The target was the acyl carrier protein of Hymenobacter terrenus, a member of a family that carries growing fatty acid chains. The site was a helical surface mixing hydrophobic and acidic side chains, together with the adjoining loop.

Target sequence: MTSATAFAPRSLQQQVLRIIGQRKSLRVRSLRLNLRLTQLYFDLLDVVDIILELESCFHITIPDDVPFVTLGDFVNYVATHTTPPAKR

Starting nanobody (VHH) sequence: QVQLQESGGGLVQPGGSLRLSCAASGSLSSLLVMGWYRQTPGNQRELVATITRSGRISYADSLKGRFTISRENAENTVYLQMNSLKPEDTAIYYCKYAQAVDPMSYLSYWGQGTQVTVSS

Co-folded model of the target and the binder:
Amino acid sequence: MTSATAFAPRSLQQQVLRIIGQRKSLRVRSLRLNLRLTQLYFDLLDVVDIILELESCFHITIPDDVPFVTLGDFVNYVATHTTPPAKR
Amino acid sequence: QVQLQESGGGLVQPGGSLRLSCAASGSLSSLLVMGWYRQTPGNQRELVATITRSGRISYADSLKGRFTISRENAENTVYLQMNSLKPEDTAIYYCKYAQAVDPMSYLSYWGQGTQVTVSS
């Protein structure tokens, strides 16, 4: 379980979870941050698909050495590597 | 050890077209994704277009349908057709090739880059 999503906006979290859920046709409301990728039967290609979509949507480049284990890991990475929404 | 052979860049007028190609060779294993990223000075590389082993395609939102990626599976070759080019498309375009090295890990390889310049 990841508790480190404290400063992720709800819309960012929901968008990341939507991208993840699309791989298995799952709705965001059925996804919890502590779910492991293995519990959802994601393989390496699924992980790469998620990473590429996140790079496209959030305009970031994700290195290939980031350990993604839970759904929260994706949310945390995006939240900490994306320019925060305009504070103004 | 993977080698990437890029081609197709150059100077083109606004509104013109270019076709980039990239072929992977060497110690190839299970392909995961091939594609193109681009970079301008002072900025990180940004995704332009990628295609995965399963055929899933991702484009940068900013392309507005002007670029098309395709792949020839048997040749480990990817193409980027770039139409209606604009000066803001000027960048170094890098080929990316990623392959599985273990059941749960992969490595990404990058080409040397090819310059695309859109200028009158």
């Amino acid at each position: 379980m990841t508790s480190a999503t404290a400063f992720a906006p709800r819309s960012l979290q929901q968008q990341v979870l939507r991208i993840i859920g699309q791989r298995k046709s799952l709705r965001v409301r059925s996804l919890r941050l502590n779910l492991r990728l293995t519990q959802l039967y994601f393989d390496l290609l699924d992980v790469v698909d998620i990473i590429l979509e996140l790079e496209s949507c959030f305009h970031i480049t994700i290195p290939d050495d980031v350990p993604f284990v839970t759904l929260g890991d994706f949310v945390n990475y995006v939240a900490t590597h994306t320019t925060p929404p305009a504070k103004r | 050890q993977v080698q990437l052979q890029e081609s197709g860049g150059g100077l083109v007028q606004p509104g013109g077209s270019l076709r980039l190609s990239c072929a992977a060779s060497g110690s190839l294993s299970s392909l995961l994704v091939m594609g193109w990223y681009r970079q301008t000075p002072g900025n990180q590389r940004e995704l332009v277009a990628t295609i995965t082993r399963s055929g899933r395609i991702s484009y940068a939102d900013s392309l507005k349908g002007r670029f098309t990626i395709s792949r020839e599976n048997a040749e480990n070759t990817v193409y980027l057709q770039m139409n209606s080019l604009k000066p803001e498309d000027t960048a170094i375009y890098y080929c990316k090739y990623a392959q599985a090295v273990d059941p749960m890990s992969y490595l990404s390889y990058w080409g040397q880059g090819t310059q695309v310049t859109v200028s009158s």

Residues were numbered sequentially along each chain, not by an antibody scheme. All structures were computer models, and every effect on binding was predicted from them rather than measured. The starting design was the first lead, and each variant was built on, and compared with, the current lead.

## Variant 1: R56Y

Arg56, in the binder's CDR2, formed a salt bridge with target Glu53 and lay against Asp49, close to the like-charged Arg23. With tyrosine there, predicted affinity fell sharply. The model found no reliable pose, possibly because a neutral ring could not replace the charge pairing.

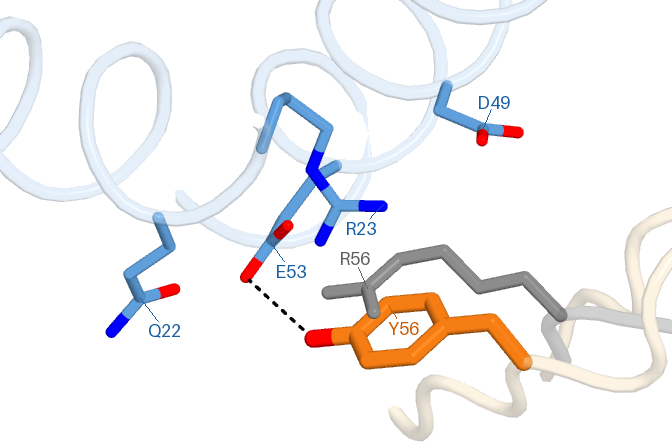
R56Y beside target Arg23, Asp49 and Glu53, with the old side chain gray, the new one orange and target residues blue. The close-ups each come from a single predicted structure, whose polar contacts are dashed; the text follows the consensus of the predictions, so the two can differ.

## Variant 2: L32G/Y106L

Binder Leu32 (CDR1) and Tyr106 (CDR3) both rested on target Leu44 and Val48, and Tyr106 also met Asp64. The variant was far less likely to bind, by the model, and had no dependable pose. Both swaps shrank side chains covering one hydrophobic patch, so either could have been responsible.

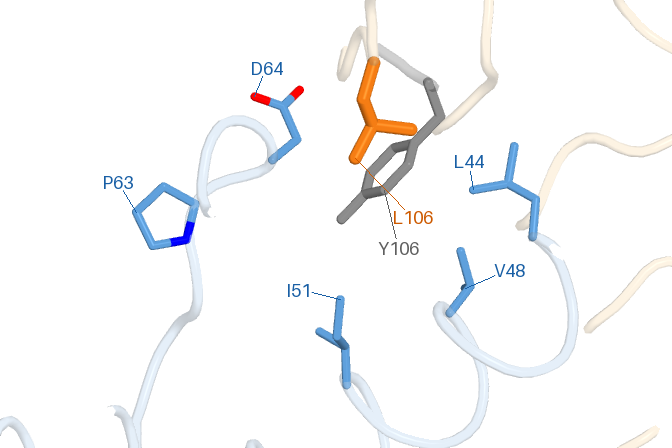
Y106L, overlaid on the lead's pose, with target Leu44, Val48 and Asp64.

## Variant 3: T52S/R56K/L107I

Besides Arg56, this variant changed two marginal binder residues: Thr52 (CDR2), which grazed target Leu45, Asp49 and Leu52, and Leu107 (CDR3), which grazed Asp64. Predicted affinity fell. Although all three swaps were conservative and lysine kept the positive charge, the pose was uncertain and the cause could not be assigned.

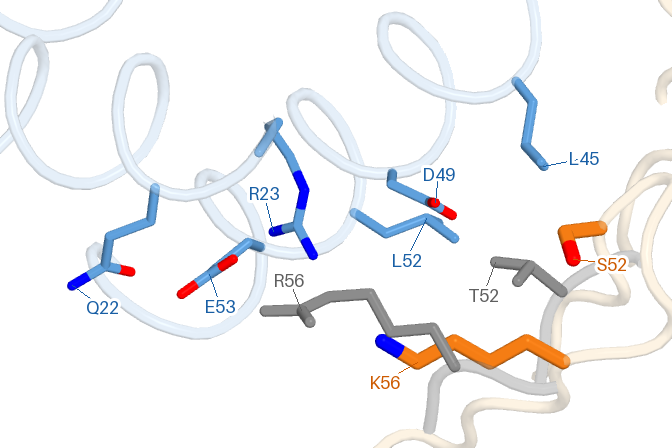
R56K and T52S near target Asp49, Leu52 and Glu53.

## Variant 4: S58I

Ser58, in CDR2, made only glancing contact with target Leu52. Isoleucine raised predicted affinity, and this variant became the current lead. Ile58 packed against Leu52, probably covering hydrophobic surface that serine was too small to reach. Elsewhere, binder Gln44 gained contacts with target Ile60 and the Thr61 backbone, and binder Arg56 settled against Glu53.

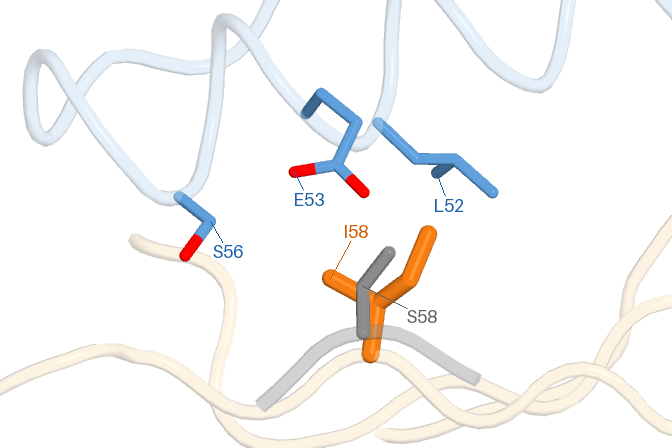
S58I with target Leu52, Glu53 and Ser56.

## Variant 5: Y106R

In the current lead, binder Tyr106 lay across target Leu44, Val48, Ile51 and Asp64. Arginine caused a steep fall in predicted affinity. No credible pose emerged, suggesting that in this setting a positive charge near Asp64 did not make up for the ring's packing.

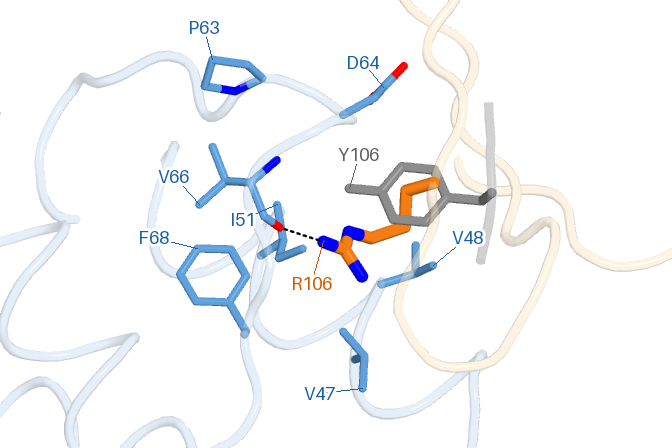
Y106R among target Val48, Ile51, Pro63 and Asp64.

## Variant 6: A98I

Ala98, in CDR3, had no consistent contact with the target. The isoleucine variant was less likely to bind, by the model. Ile98 only brushed target Val48, while binder Leu32 and Val33 lost their packing on that residue and binder Met104 left target Asp43. The added bulk may have displaced its neighbors without replacing their contacts.

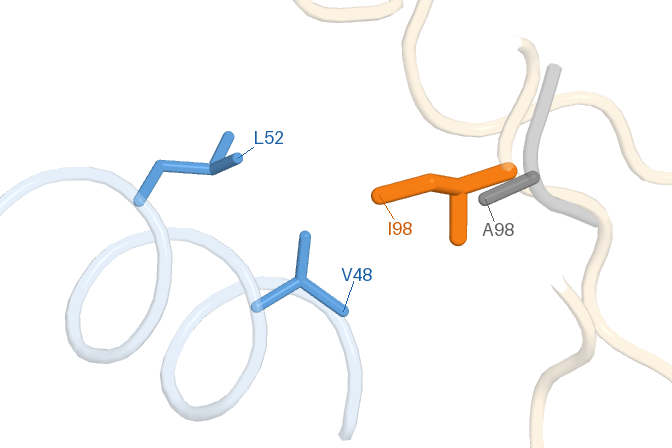
A98I with target Val48 and Leu52.

## Variant 7: T52S

Binder Thr52 sat at the edge of contact with target Asp49 and Leu52. Predicted affinity dropped with serine, which grazed Leu45 and Asp49 instead. Binder Arg56 shifted its packing from target Glu53 to Asp49, and binder Leu32 and Met104 came away from Val48 and Asp43, respectively. Losing one methyl group seemed to alter how the loops sat.

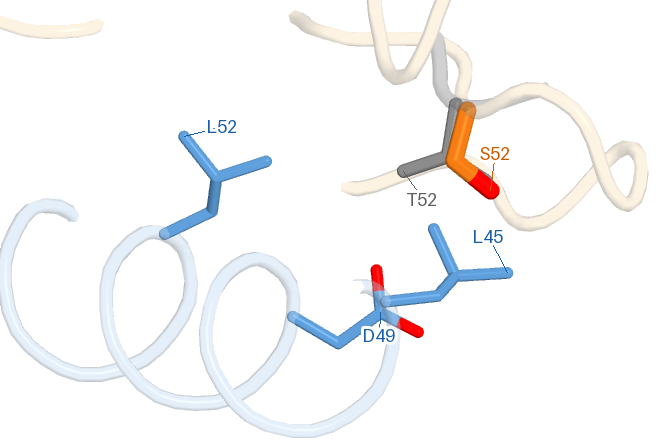
T52S near target Leu45, Asp49 and Leu52.

## Variant 8: R56Q

Binder Arg56 now formed salt bridges with both Asp49 and Glu53 of the target. Glutamine made binding much less likely, by the model, and left the pose unresolved. It could donate hydrogen bonds but, like tyrosine, lacked the positive charge that this acidic pair appeared to favor.

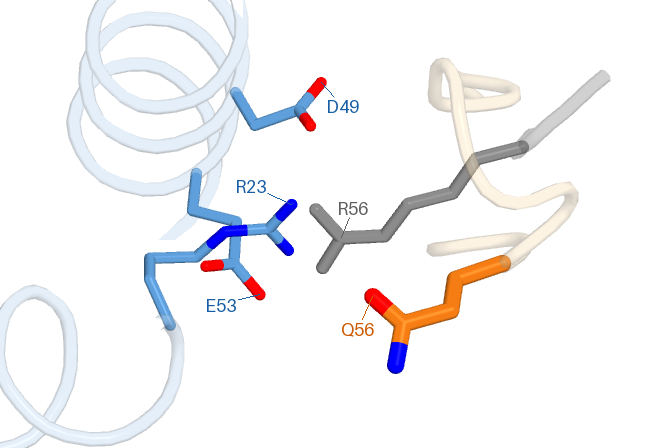
R56Q with target Arg23, Asp49 and Glu53.

## Variant 9: L32G

This swap took the side chain from binder Leu32, which covered target Leu44 and Val48. The fall in predicted affinity was large, with no reliable pose. Glycine presumably left the patch exposed and loosened CDR1. This swap alone could therefore have accounted for variant 2.

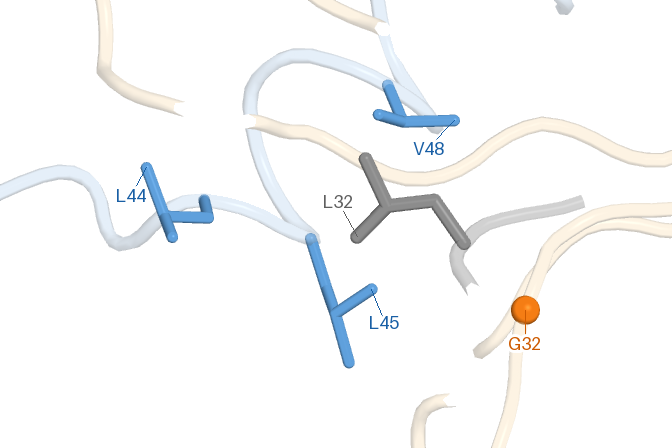
L32G facing target Leu44, Leu45 and Val48.

## Variant 10: T52S/S54D/A98I

Binder Thr52 only skimmed target Asp49 and Leu52, while Ser54 (CDR2) and Ala98 had no stable contacts. Predicted affinity rose, and all three swaps were carried into the current lead.

Ile98 now packed on target Val48 and Leu52, Asp54 lay against Leu45, and Ser52 stayed peripheral. Binder Leu32 moved from Val48 to Leu45, while binder Gln44 lost its packing on Ile60 and Tyr59 its backbone hydrogen bond to Ser56. T52S and A98I had each been unfavorable alone, so the combination may have let the loops reseat and admit Ile98. S54D was never tested separately.

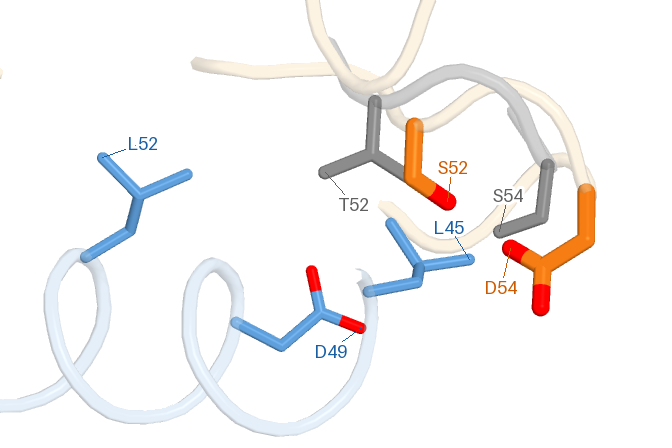
T52S and S54D with target Leu45, Asp49 and Leu52.

## Variant 11: D54W/I58K

In CDR2, Asp54 rested on target Leu45, and Ile58 on Leu52 and Glu53. By the model, the double swap was far less likely to bind. Lys58 gained a salt bridge to Glu53 but gave up Leu52, and Trp54 scarcely reached Leu45. The new charge pair apparently did not compensate for the packing lost at the two positions.

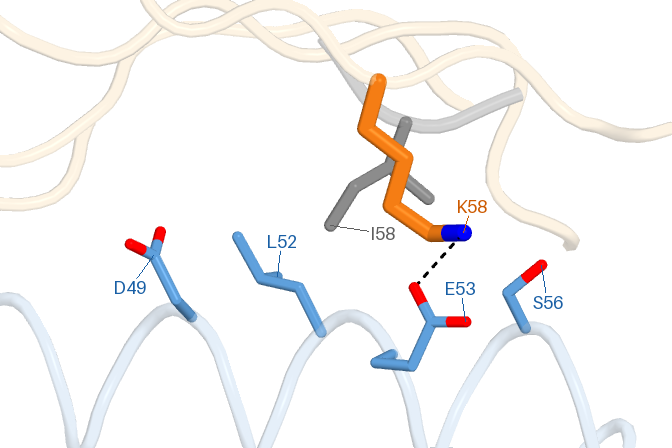
I58K near target Asp49, Leu52 and Glu53.

## Variant 12: V33T/K96E/S108L

Binder Val33 (CDR1) packed against target Leu52. In CDR3, Lys96 grazed target Glu55, and Ser108 formed hydrogen bonds with Asp64. Predicted affinity fell heavily, and no trustworthy pose was found. Each swap had a plausible cost: a hydroxyl against leucine, a negative charge near Glu55, and the loss of a hydrogen-bonding side chain.

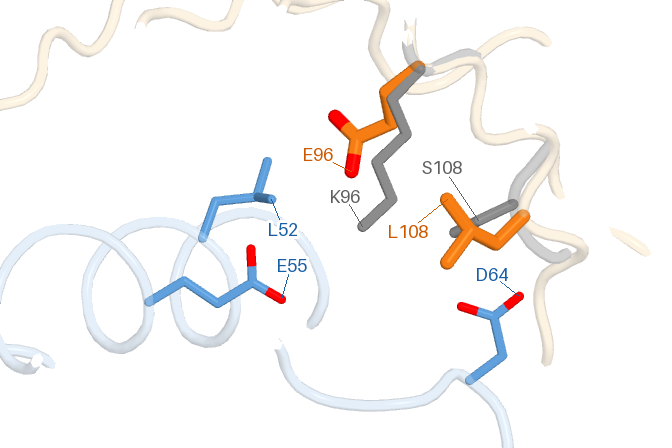
S108L and K96E, overlaid on the lead's pose, with target Glu55 and Asp64.

## Variant 13: Y59D/Y106V

Binder Tyr59 (CDR2) lightly touched target Ser56, while Tyr106 spanned Leu44, Val48, Ile51 and Asp64. Predicted affinity was essentially unchanged, and the current lead stood. Asp59 remained marginal, Val106 kept only Leu44 and Asp64, and binder Ile58 gained contact with target Asp49. An aromatic ring at position 106 thus seemed dispensable in this setting.

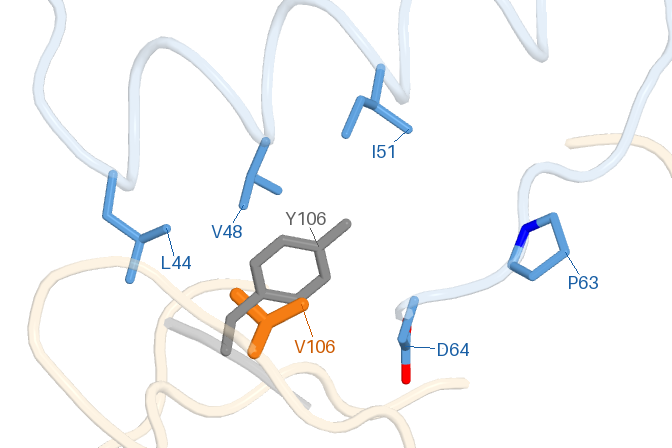
Y106V with target Leu44, Val48, Ile51 and Asp64.

## Variant 14: L32N/D54A/S108T

Binder Leu32 covered target Leu44 and Leu45, Asp54 also met Leu45, and Ser108 bonded to Asp64. This variant was much less likely to bind, by the model, and could not be placed with confidence. A polar residue at position 32 plausibly suited the leucine patch poorly, although the other two swaps may also have contributed.

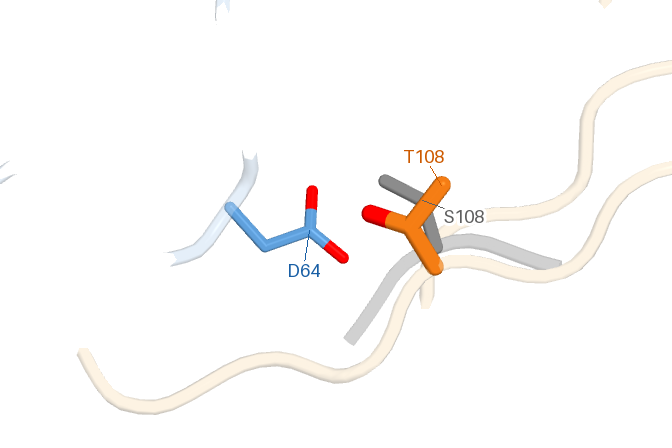
S108T, overlaid on the lead's pose, beside target Asp64.

## Variant 15: I98L/D102E/Y106F

All three swaps lay in CDR3. Ile98 packed on target Val48 and Leu52, Asp102 brushed Leu44, and Tyr106 lay over Leu44, Val48, Ile51 and Asp64. A large fall in predicted affinity followed. Phe106 retained the tyrosine's partners, but Leu98 lost Leu52 and Glu102 made no lasting contact. Side-chain shape at position 98 may have mattered, though these modest changes did not fully explain the drop.

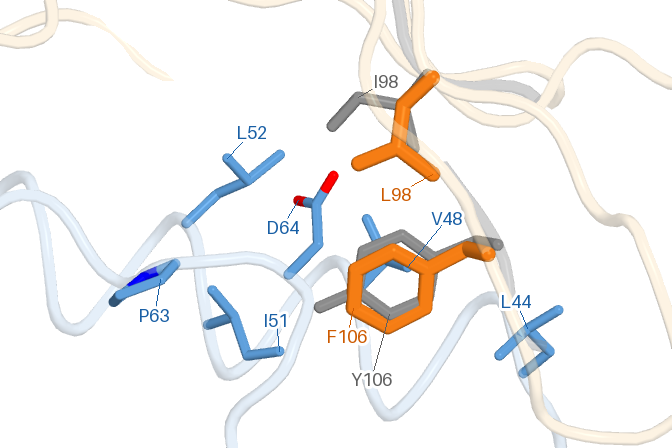
Y106F and I98L with target Leu44, Val48, Ile51 and Leu52.

## Variant 16: P103E

Pro103, in CDR3, was barely within reach of target Leu44. Glutamate left the variant about as likely to bind, by the model, and was not kept. It touched Leu44 just as lightly, consistent with a tolerant position at the rim of the interface.

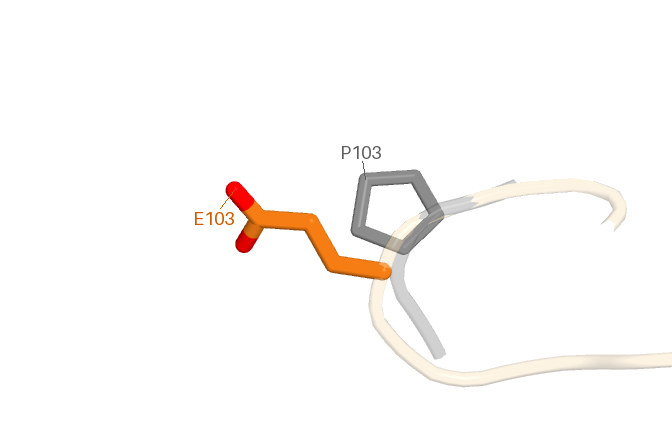
P103E, with no target residue close enough to be drawn.

## Variant 17: Y106R/L107R

Binder Tyr106 still contacted target Leu44, Val48, Ile51 and Asp64, and its neighbor Leu107 only skirted Asp64. Predicted affinity rose, making this variant the current lead.

Arg106 gave up Leu44 but kept the other partners and added hydrogen bonds to the backbone of target Pro63 and Val66. Its long stem could plausibly supply packing while its tip bonded to the loop. Arg107 remained peripheral, though its charge may have suited the acidic surroundings. Since Y106R alone had been strongly unfavorable in variant 5, the gain probably depended on L107R, the swaps from variant 10, or both.

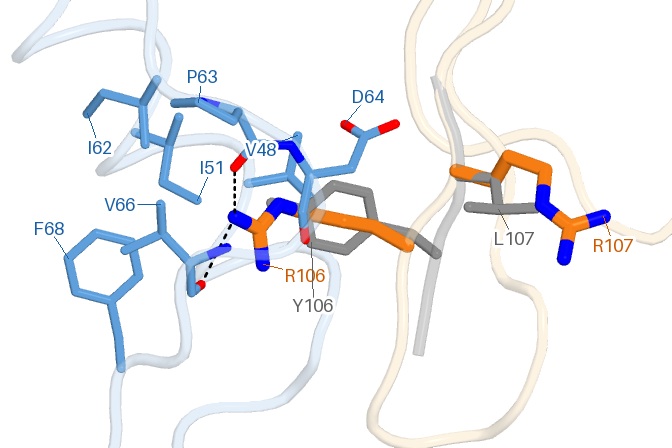
Y106R and L107R near target Ile51, Pro63, Asp64 and Val66.

## Variant 18: M104W

Met104, in CDR3, made slight contact with target Leu44. With tryptophan, predicted affinity held roughly steady, and the swap was not adopted. The larger ring also only grazed Leu44, so its bulk seemed to add little. Elsewhere, binder Asp54 came close to the like-charged target Asp49.

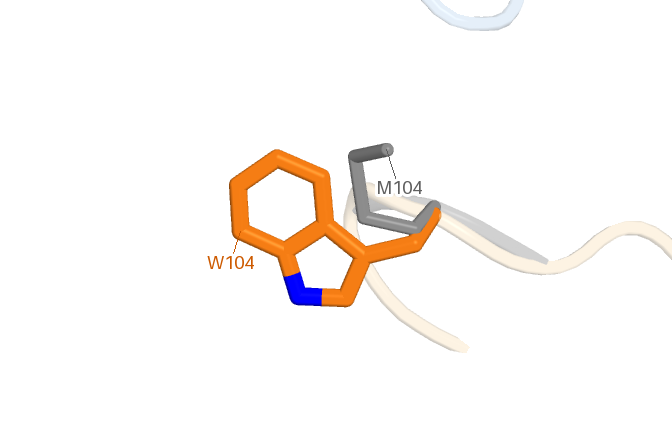
M104W, with no target residue near enough to be shown.

## Final design and target preferences

The best design was variant 17, carrying T52S/S54D/S58I/A98I/Y106R/L107R. Its modelled interface was confident, and its predicted affinity was far above that of the start.

Final sequence: QVQLQESGGGLVQPGGSLRLSCAASGSLSSLLVMGWYRQTPGNQRELVATISRDGRIIYADSLKGRFTISRENAENTVYLQMNSLKPEDTAIYYCKYIQAVDPMSRRSYWGQGTQVTVSS

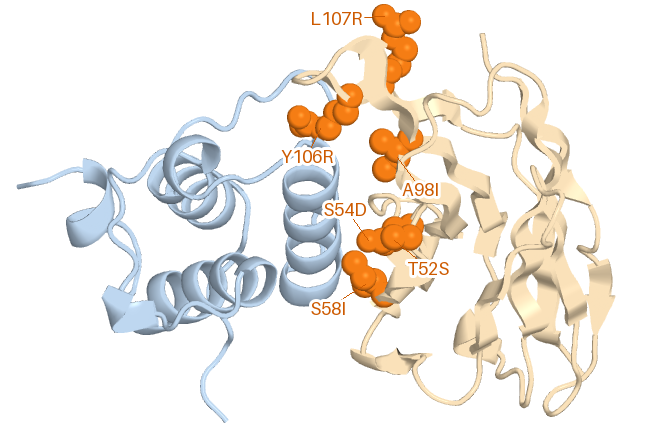
The final complex, with the target pale blue, the binder pale orange and side chains that differ from the start as orange spheres.

The predictions favored hydrophobic cover along the target helix. Binder Leu32 covered target Leu44 and Leu45, Ile98 spanned Val48 and Leu52, and Val33, Leu47, Thr50 and Ile58 also gathered around Leu52. Single swaps supported a substantial nonpolar side chain at positions 32 and 58.

Around this core, the model favored polar partners. Binder Arg56 paired with target Asp49, despite nearby Arg23. At the target loop, binder Arg106 bonded to the Pro63 and Val66 backbone, and Ser108 to Asp64. From the framework, Tyr37 formed a hydrogen bond with target Glu55, and Arg45 a backbone hydrogen bond with Thr61; neither was varied.

The predictions argued against glycine at binder position 32 and neutral replacements for Arg56 and, less directly, against trading Leu52 packing for a salt bridge. Swaps at rim positions 103 and 104 made little difference. Ser52, Ile98 and Arg106 were favored only in combination with other swaps, and each lowered predicted affinity when introduced alone.